# Nanobody substitutions against the UPF0102 protein EIL50_00425

The target is EIL50_00425, a bacterial protein of the UPF0102 family, and the sequence here may be just one domain of it. The site consists of a helix face, a neighbouring strand and the loops around them.

Target sequence: MSWRGSPKHVAYRKGVWGERLAALFLQLKGYRILARRYRTPVGELDVIAQKGAMIVAVEVKKRATLREAQEILAMCSHQRMYRALSFYLTHHGRYATYDIRLDGVCLGAWFFPVHMRGLSR

Starting nanobody: QVQLQESGGGLVQAGGSLRLSCAASGSTSGILIMGWYRQAPGKQREFVAISFGGTTNYAGSVKGRFTISRDNAKNTVYLQMNSLEPEDTAVYYCNVKLPGRNYWGQGTQVTVSA

This is the structural model for those sequences.
């Protein structure tokens, strides 16, 4: 099943719209977006966000169905995400004392995201 | 809860070496990141070194002189500090991070005399 539908999808760039929607959704939930598509020698993070004294690495998965997105998110390497987030902390010392967390944002055929707080290992 | 105990600090002459240790006890399953931070008088606490799995990262000012290592069986992290300089004088804090939780030791003083 192709991941296209309405005419508005023709204006989207590859994957970027999913991440932008996820970032906006998080901002509406009170998160401050610190970085998007943050690249490091040990991996890339889709979104880095802050809420209070918590720095959150957020993996965004967009698939044909929400269930599929959640399944793919569950297979993500938490070690790689934590390594990349640790790299971020070493280069942004003001956040060095903050708590850290891994989250996911899942998108299916609908544009309504599901925010999954605290990914398990 | 996780309790951290640092040891190994002290007074040393410039060019000398010290080895810091930090033992974690309590509910230590799930510790992801162990690391060292330091705070000099009048300054903000700064990153020194982090260990996660087999990966390590260092602050630029200590790279090549300091080595972080970790004994997972003992839940202990070490900081070998070589070629110490007076600018390394600070209170060194052990830090461990778990998902959503962040623990600090009480600190150990390192003083490097000229």
């Amino acid at each position: 099943m192709s991941w296209r539908g309405s005419p508005k999808h023709v204006a989207y760039r590859k994957g970027v719209w999913g991440e932008r929607l996820a970032a906006l959704f998080l901002q509406l939930k009170g998160y401050r977006i610190l970085a998007r598509r943050y690249r490091t020698p040990v991996g890339e993070l889709d979104v880095i966000a802050q809420k209070g004294a918590m720095i959150v690495a957020v993996e965004v998965k967009k698939r044909a169905t929400l269930r599929e997105a959640q399944e793919i998110l569950a297979m993500c390497s938490h070690q790689r995400m934590y390594r990349a987030l640790s790299f971020y902390l070493t280069h942004h010392g003001r956040y060095a004392t903050y708590d850290i967390r891994l989250d996911g944002v899942c998108l299916g055929a609908w544009f309504f995201p599901v925010h999954m707080r605290g990914l398990s290992r | 809860q996780v309790q951290l105990q640092e040891s190994g600090g002290g007074l040393v002459q410039a060019g000398g070496s010290l080895r810091l240790s930090c033992a974690a006890s309590g509910s230590t399953s799930g510790i992801l990141i162990m690391g060292w931070y330091r705070q000099a008088p009048g300054k903000q606490r700064e990153f020194v070194a982090i260990s996660f799995g087999g990966t390590t990262n260092y602050a630029g000012s200590v790279k090549g002189r300091f080595t972080i290592s970790r004994d997972n069986a003992k839940n202990t992290v070490y900081l070998q500090m070589n070629s110490l300089e007076p600018e390394d004088t600070a209170v060194y804090y052990c830090n461990v991070k778990l998902p959503g939780r962040n623990y600090w030791g009480q600190g150990t003083q390192v003083t490097v005399s000229a």

All structures and binding effects below are computed predictions, not laboratory measurements. Numbering runs sequentially along each chain rather than following an antibody scheme.

At the start, the binder's CDR1 and CDR2 lie against the target helix between Gln79 and Thr90, while CDR3 runs along target Ala96 to Ile100. Each design modifies the working design, meaning the best one so far, and all substitutions are in the binder.

## 1. p.Gly100Lys + p.Asn102Tyr

Computed binding goes down sharply with these CDR3 substitutions. Binder Gly100 makes a backbone-to-backbone hydrogen bond with target Ile100, while binder Asn102 bonds to the backbone of target Thr97 and rests against Asp99. The variant cannot be placed reliably. Larger side chains may disturb this close approach, but neither is tested alone.

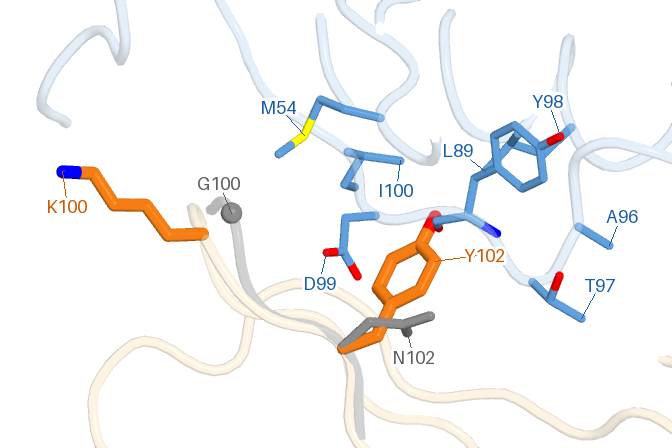
p.Gly100Lys + p.Asn102Tyr laid onto the earlier pose, with old side chains gray, new ones orange and target residues, including Thr97, Asp99 and Ile100, blue. Here and below, any dashes link polar atoms that lie close in one sampled model; the discussion ignores those that don't recur across predictions.

## 2. p.Arg101Lys + p.Asn102Tyr

This pair also sends computed binding far down. Binder Arg101 only grazes target Asp99, and lysine preserves its charge. Suspicion therefore falls on Tyr102, shared with design 1, which replaces a small hydrogen-bonding amide with a bulky ring. There is no dependable model of the complex to check that inference.

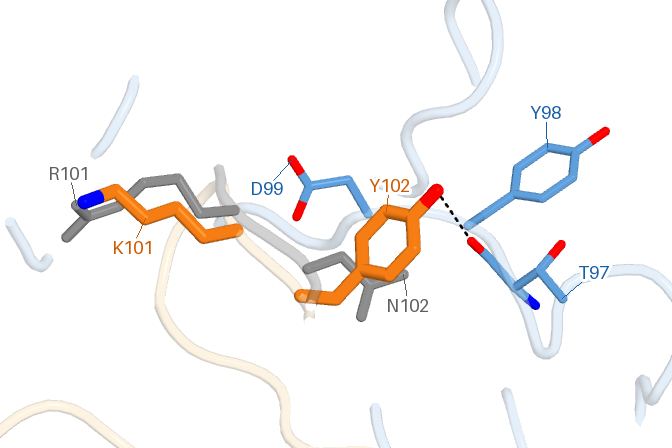
p.Arg101Lys + p.Asn102Tyr beside target Thr97, Tyr98 and Asp99.

## 3. p.Lys97Leu

Computed binding goes down. In CDR3, Lys97 lies against target Ile100 and hydrogen-bonds to the backbone of Ala96 and Tyr98. Lysine offers a long hydrocarbon stem with a tip that donates hydrogen bonds to carbonyl oxygens. Leucine lacks that tip, which plausibly explains the loss, although the variant's pose is uncertain.

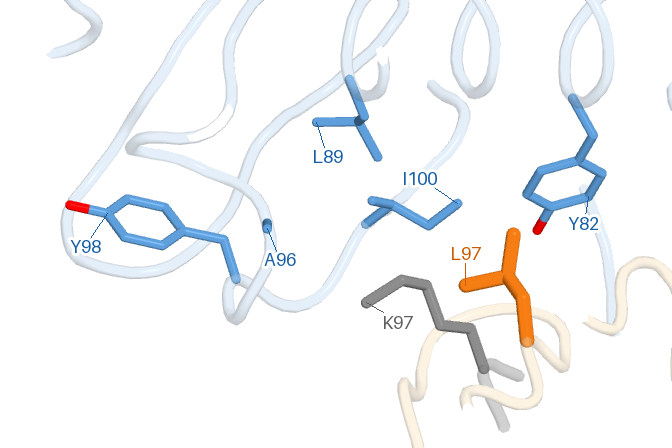
p.Lys97Leu among target Ala96, Tyr98 and Ile100.

## 4. p.Ile33Arg + p.Lys97Val

With CDR1 and CDR3 changed together, computed binding goes down steeply, and no trustworthy pose emerges. Valine cannot replace the side-chain hydrogen bonds of binder Lys97. Binder Ile33 only brushes target Ser86 and Ile100, and a long, charged arginine may fit poorly there. Either substitution could contribute.

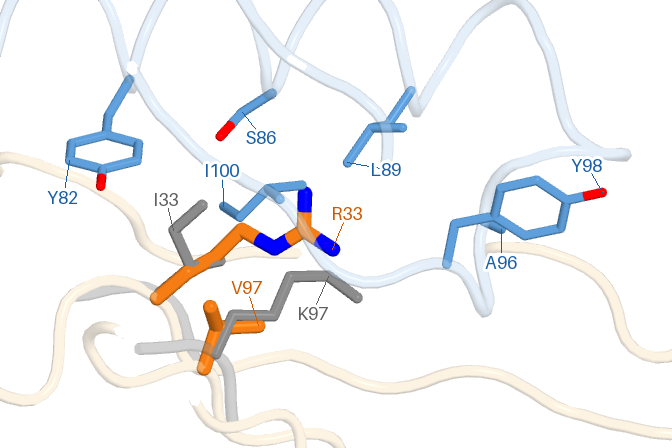
p.Ile33Arg + p.Lys97Val laid onto the earlier pose, near target Ser86, Ala96, Tyr98 and Ile100.

## 5. p.Gly54Glu + p.Thr55Tyr

Computed binding goes up sharply, and this becomes the working design. In CDR2, Thr55 hardly reaches target Arg83, whereas Tyr55 settles against target Phe87 and His91. Position 54 has no persistent contact before or after, so aromatic packing is the likelier cause, though it is not isolated.

The pose also shifts. Binder Leu32 gains a backbone hydrogen bond to target Tyr82 and contact with Arg83, and binder Ile33 meets target Leu89. In exchange, framework Phe47 leaves target Thr90, and binder Asn102 and Trp104 let go of target Thr97.

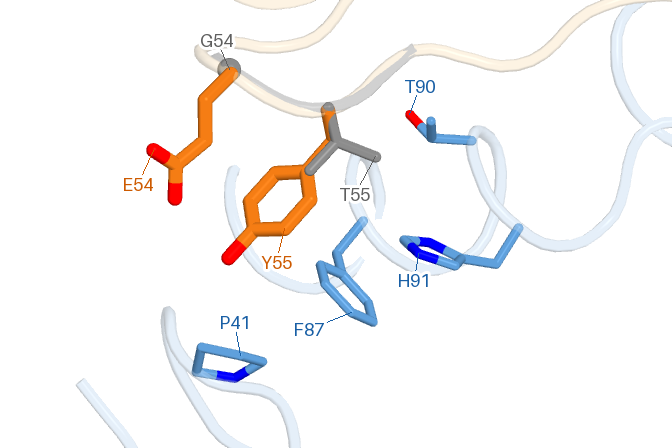
p.Gly54Glu + p.Thr55Tyr near target Phe87 and His91, with the old binder laid onto the new pose.

## 6. p.Lys97Met + p.Leu98Trp

Computed binding goes down a long way, with no reliable placement for the variant. Methionine approaches lysine in length but cannot donate hydrogen bonds to the backbone of target Ala96 and Tyr98. Binder Leu98 already sits against target Tyr82, so tryptophan may add crowding to that loss.

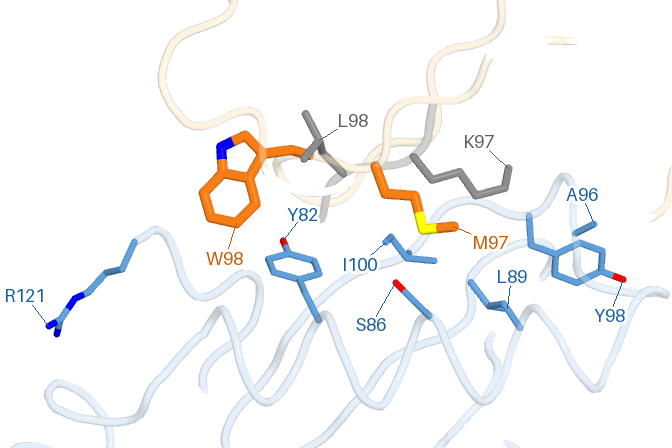
p.Lys97Met + p.Leu98Trp with target Tyr82, Ala96 and Tyr98.

## 7. p.Thr56Asn

This single CDR2 substitution takes computed binding down sharply. Binder Thr56 only skims target Thr90 and Asn56 holds no steady contact, so local interactions explain little. Elsewhere, the interface partly reverts: binder Asn102 and Trp104 regain target Thr97, while CDR1 loses its new contacts with target Tyr82, Arg83 and Leu89. The cost may lie in that rearrangement.

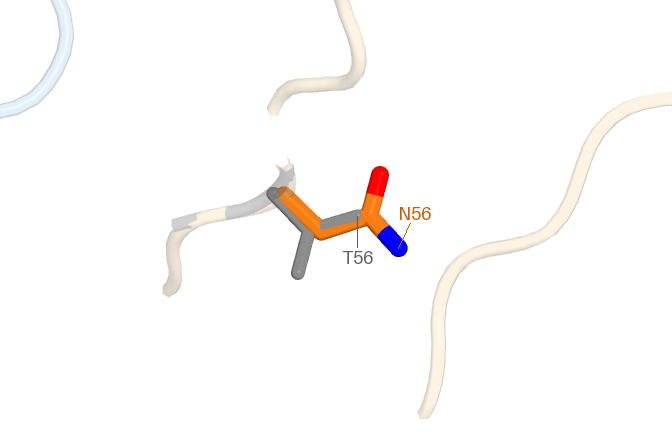
p.Thr56Asn with the old binder laid onto the new pose and no target residue close enough to draw.

## 8. p.Gly53Asp

Computed binding goes up, and Asp53 joins the working design. Glycine at this CDR2 position has no lasting contact, whereas aspartate forms a salt bridge with target Arg83. The gain probably comes from pairing opposite charges on the helix face without sacrificing another contact.

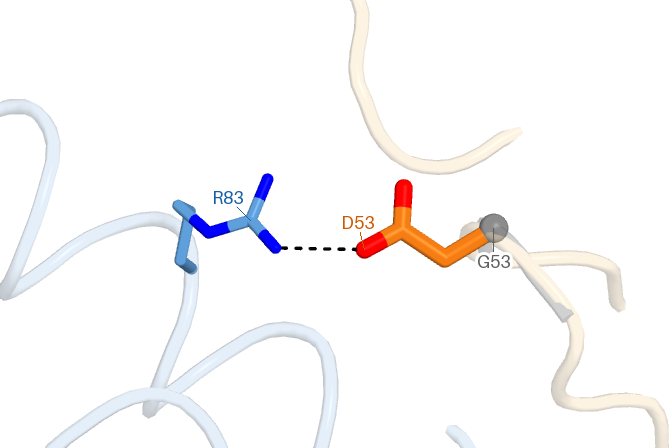
p.Gly53Asp beside target Arg83.

## 9. p.Ile31Phe + p.Tyr55Arg

Here computed binding goes down. Binder residue 31 only grazes target Tyr82 in either form, while Arg55 keeps target Phe87 but loses His91. Binder Ile33 trades target Leu89 for Tyr82, and binder Pro99 gains target Ile100, but CDR2 residues Ile50 and Phe52 lose target Thr90 and Val42, respectively. Looser CDR2 packing without the ring at 55 is a reasonable reading, though Phe31 may contribute.

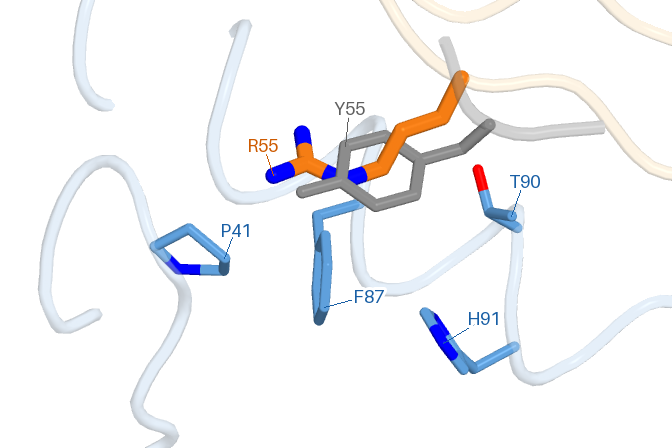
p.Tyr55Arg near target Pro41, Phe87, Thr90 and His91.

## 10. p.Ile31Asn + p.Ile33Leu

Computed binding goes up, so both CDR1 substitutions are carried forward. Asn31 remains at the fringe of target Tyr82. Binder Leu33 keeps isoleucine's packing against target Ser86 and Leu89 and adds a backbone hydrogen bond to Tyr82, while binder Leu32 gives up its own bond and packing. Leucine branches farther from the backbone and may seat the loop better, but the two substitutions are not separated.

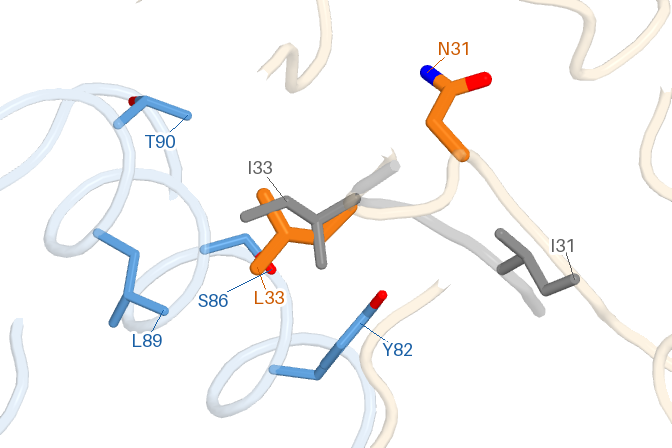
p.Ile31Asn + p.Ile33Leu with target Tyr82, Ser86 and Leu89.

## 11. p.Lys97Phe + p.Gly100Val

These CDR3 substitutions bring computed binding down. Binder Val100 retains the backbone pairing with target Ile100, so that bond does not require glycine. Binder Phe97 keeps its backbone bond to target Tyr82 and lies against Leu89, Ala96 and Ile100, but lysine's bonds to Ala96 and Tyr98 disappear. Extra hydrophobic contact apparently does not make up for them, although valine may carry its own cost.

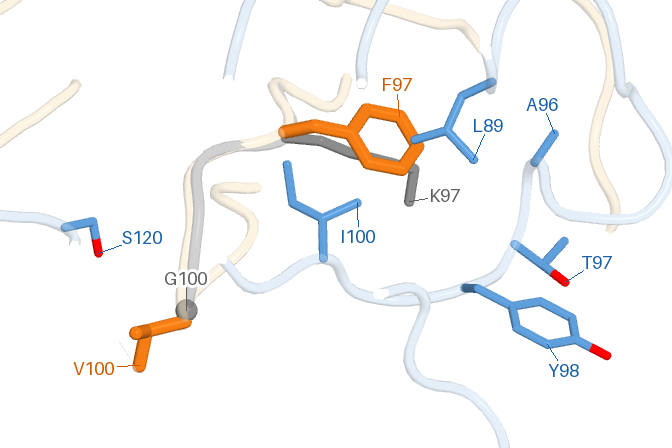
p.Lys97Phe + p.Gly100Val among target Leu89, Ala96, Tyr98 and Ile100.

## 12. p.Phe52Tyr + p.Asn57Ser

Computed binding stays about level, and the working design is retained. In CDR2, Tyr52 covers target Arg83 and Ser86 as phenylalanine does, while Ser57 touches target Thr90 without asparagine's hydrogen bond to its backbone. The binder loses its Asp53 salt bridge, but its Lys97 and Pro99 gain contact with target Ile100. These changes may offset each other.

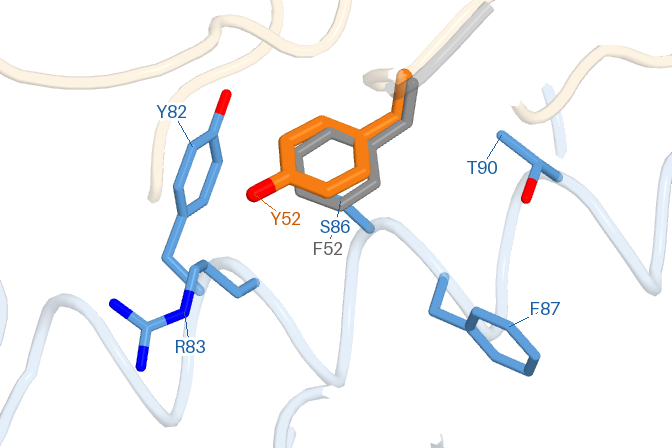
p.Phe52Tyr beside target Arg83 and Ser86.

## 13. p.Leu32Asn + p.Leu33Asn

Replacing both CDR1 leucines drives computed binding far down. Position 32 stays marginal to the interface. Binder Asn33 keeps the backbone bond to target Tyr82, packs against Tyr82 and Ser86 and even hydrogen-bonds to Ser86, but loses Leu89. Binder Lys97 also gains target Ile100. Burying an amide means stripping water from it, which may cost more than these contacts repay, though an effect of Asn32 cannot be excluded.

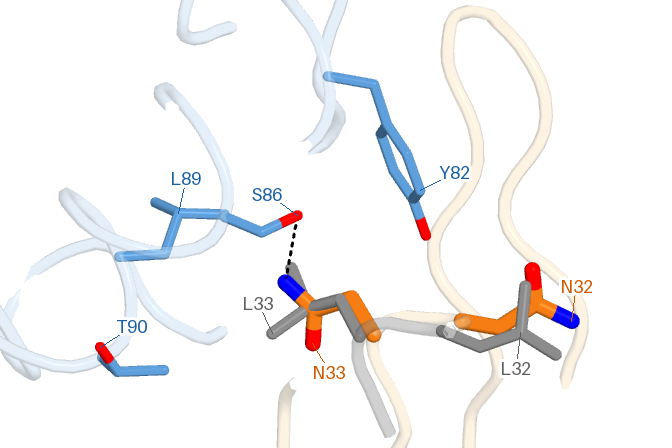
p.Leu32Asn + p.Leu33Asn near target Tyr82, Ser86 and Leu89.

## 14. p.Phe52Met

Computed binding is essentially unchanged, so Phe52 stays. Methionine covers target Arg83 and Ser86 and also reaches Tyr82, while binder Leu33 exchanges packing against target Leu89 for Tyr82. A flexible hydrophobic chain seems able to stand in for the ring here.

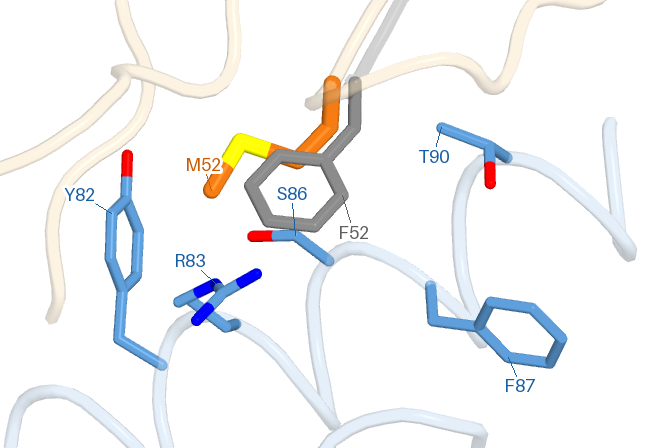
p.Phe52Met with target Tyr82, Arg83 and Ser86.

## 15. p.Gly30His + p.Phe52Gly

Computed binding goes down. In CDR1, His30 loses only glycine's glancing contact with target Gln79. Binder Gly52 gives up the packing against target Arg83 and Ser86 and merely brushes Thr90. Since tyrosine and methionine are tolerated at 52, missing bulk is the likelier explanation, though the pair is tested together.

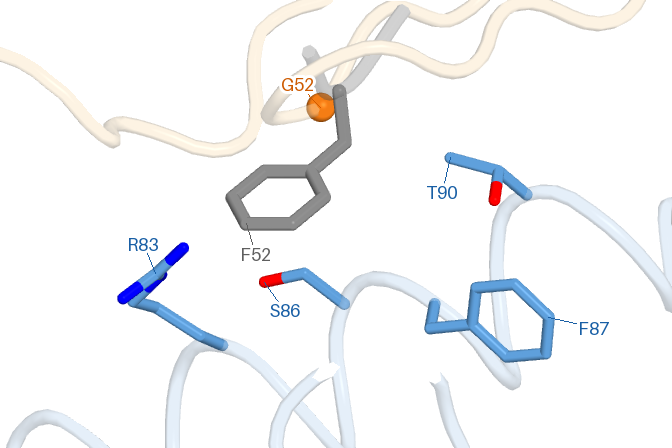
p.Phe52Gly near target Arg83, Ser86 and Thr90.

## 16. p.Thr56Pro

Computed binding holds roughly steady, and the substitution is not kept. Proline skims target Thr90 much as threonine does, while the salt bridge from binder Asp53 to target Arg83 is lost without evident penalty. Direct contacts do not explain why position 56 accepts proline but not asparagine.

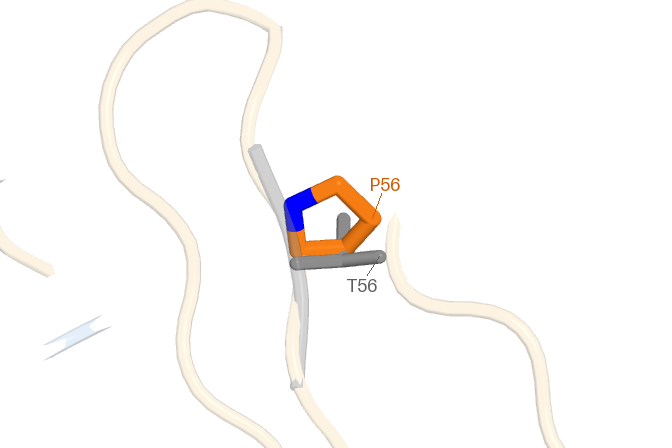
p.Thr56Pro, with no target residue near enough to be drawn.

## 17. p.Pro99Glu

Computed binding goes down heavily. In CDR3, Pro99 nestles among target Tyr82, Leu102 and Ser120 and makes a backbone hydrogen bond to Ser120. Glutamate retains only a faint contact with Tyr82. Proline's compact ring probably both shapes the loop and suits this partly hydrophobic surface, jobs that a flexible, charged side chain does poorly.

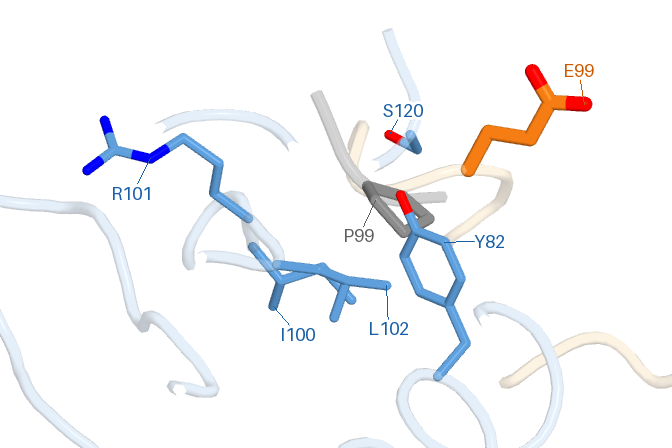
p.Pro99Glu among target Tyr82, Leu102 and Ser120.

## 18. p.Tyr55His

There is little change in computed binding, so the working design keeps Tyr55. Histidine preserves the packing against target Phe87 and His91 and adds Thr90. Set beside the threonine and arginine variants, this suggests that an aromatic ring matters more here than tyrosine's hydroxyl.

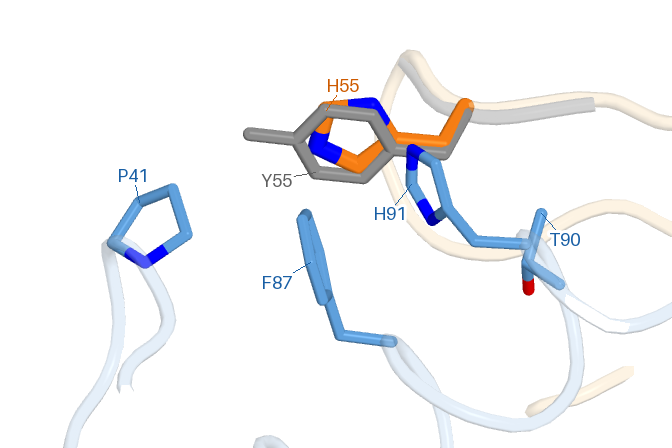
p.Tyr55His beside target Phe87, Thr90 and His91.

## The final design and what the target wants

The best overall is design 10, with computed binding far above the start. It carries p.Ile31Asn + p.Ile33Leu + p.Gly53Asp + p.Gly54Glu + p.Thr55Tyr.

Final nanobody: QVQLQESGGGLVQAGGSLRLSCAASGSTSGNLLMGWYRQAPGKQREFVAISFDEYTNYAGSVKGRFTISRDNAKNTVYLQMNSLEPEDTAVYYCNVKLPGRNYWGQGTQVTVSA

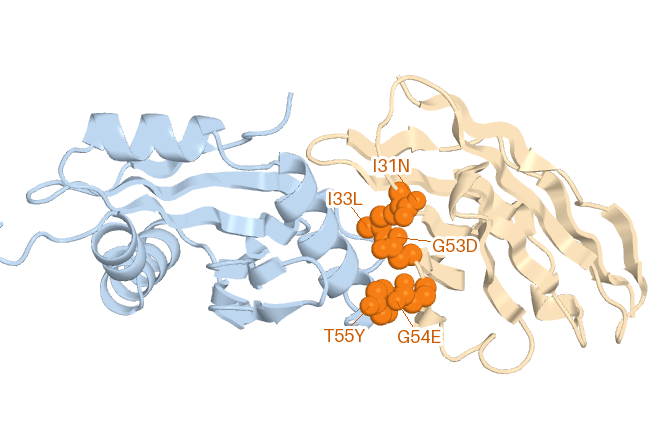
The whole final complex, with the target pale blue, the binder pale orange and side chains that differ from the start as orange spheres.

Along the target helix, the predictions favor leucine at binder position 33 against Ser86 and Leu89, a sizeable hydrophobic or aromatic residue at 52 over Arg83 and Ser86, and a ring at 55 against Phe87 and His91. They also favor aspartate at 53 opposite target Arg83, although some designs lose that salt bridge and fare about as well.

In CDR3, they favor keeping the starting residues: Lys97 to hydrogen-bond to the target loop's backbone, Pro99 to fit among target Tyr82, Leu102 and Ser120, and probably Gly100 and Asn102 beside the strand, though those two are only changed alongside other substitutions.

For predicted binding, avoid hydrophobic replacements for binder Lys97, glutamate at 99 and asparagine at 56. Paired substitutions also argue, less firmly, against polar or charged residues at 33, glycine at 52, arginine at 55 and tyrosine at 102.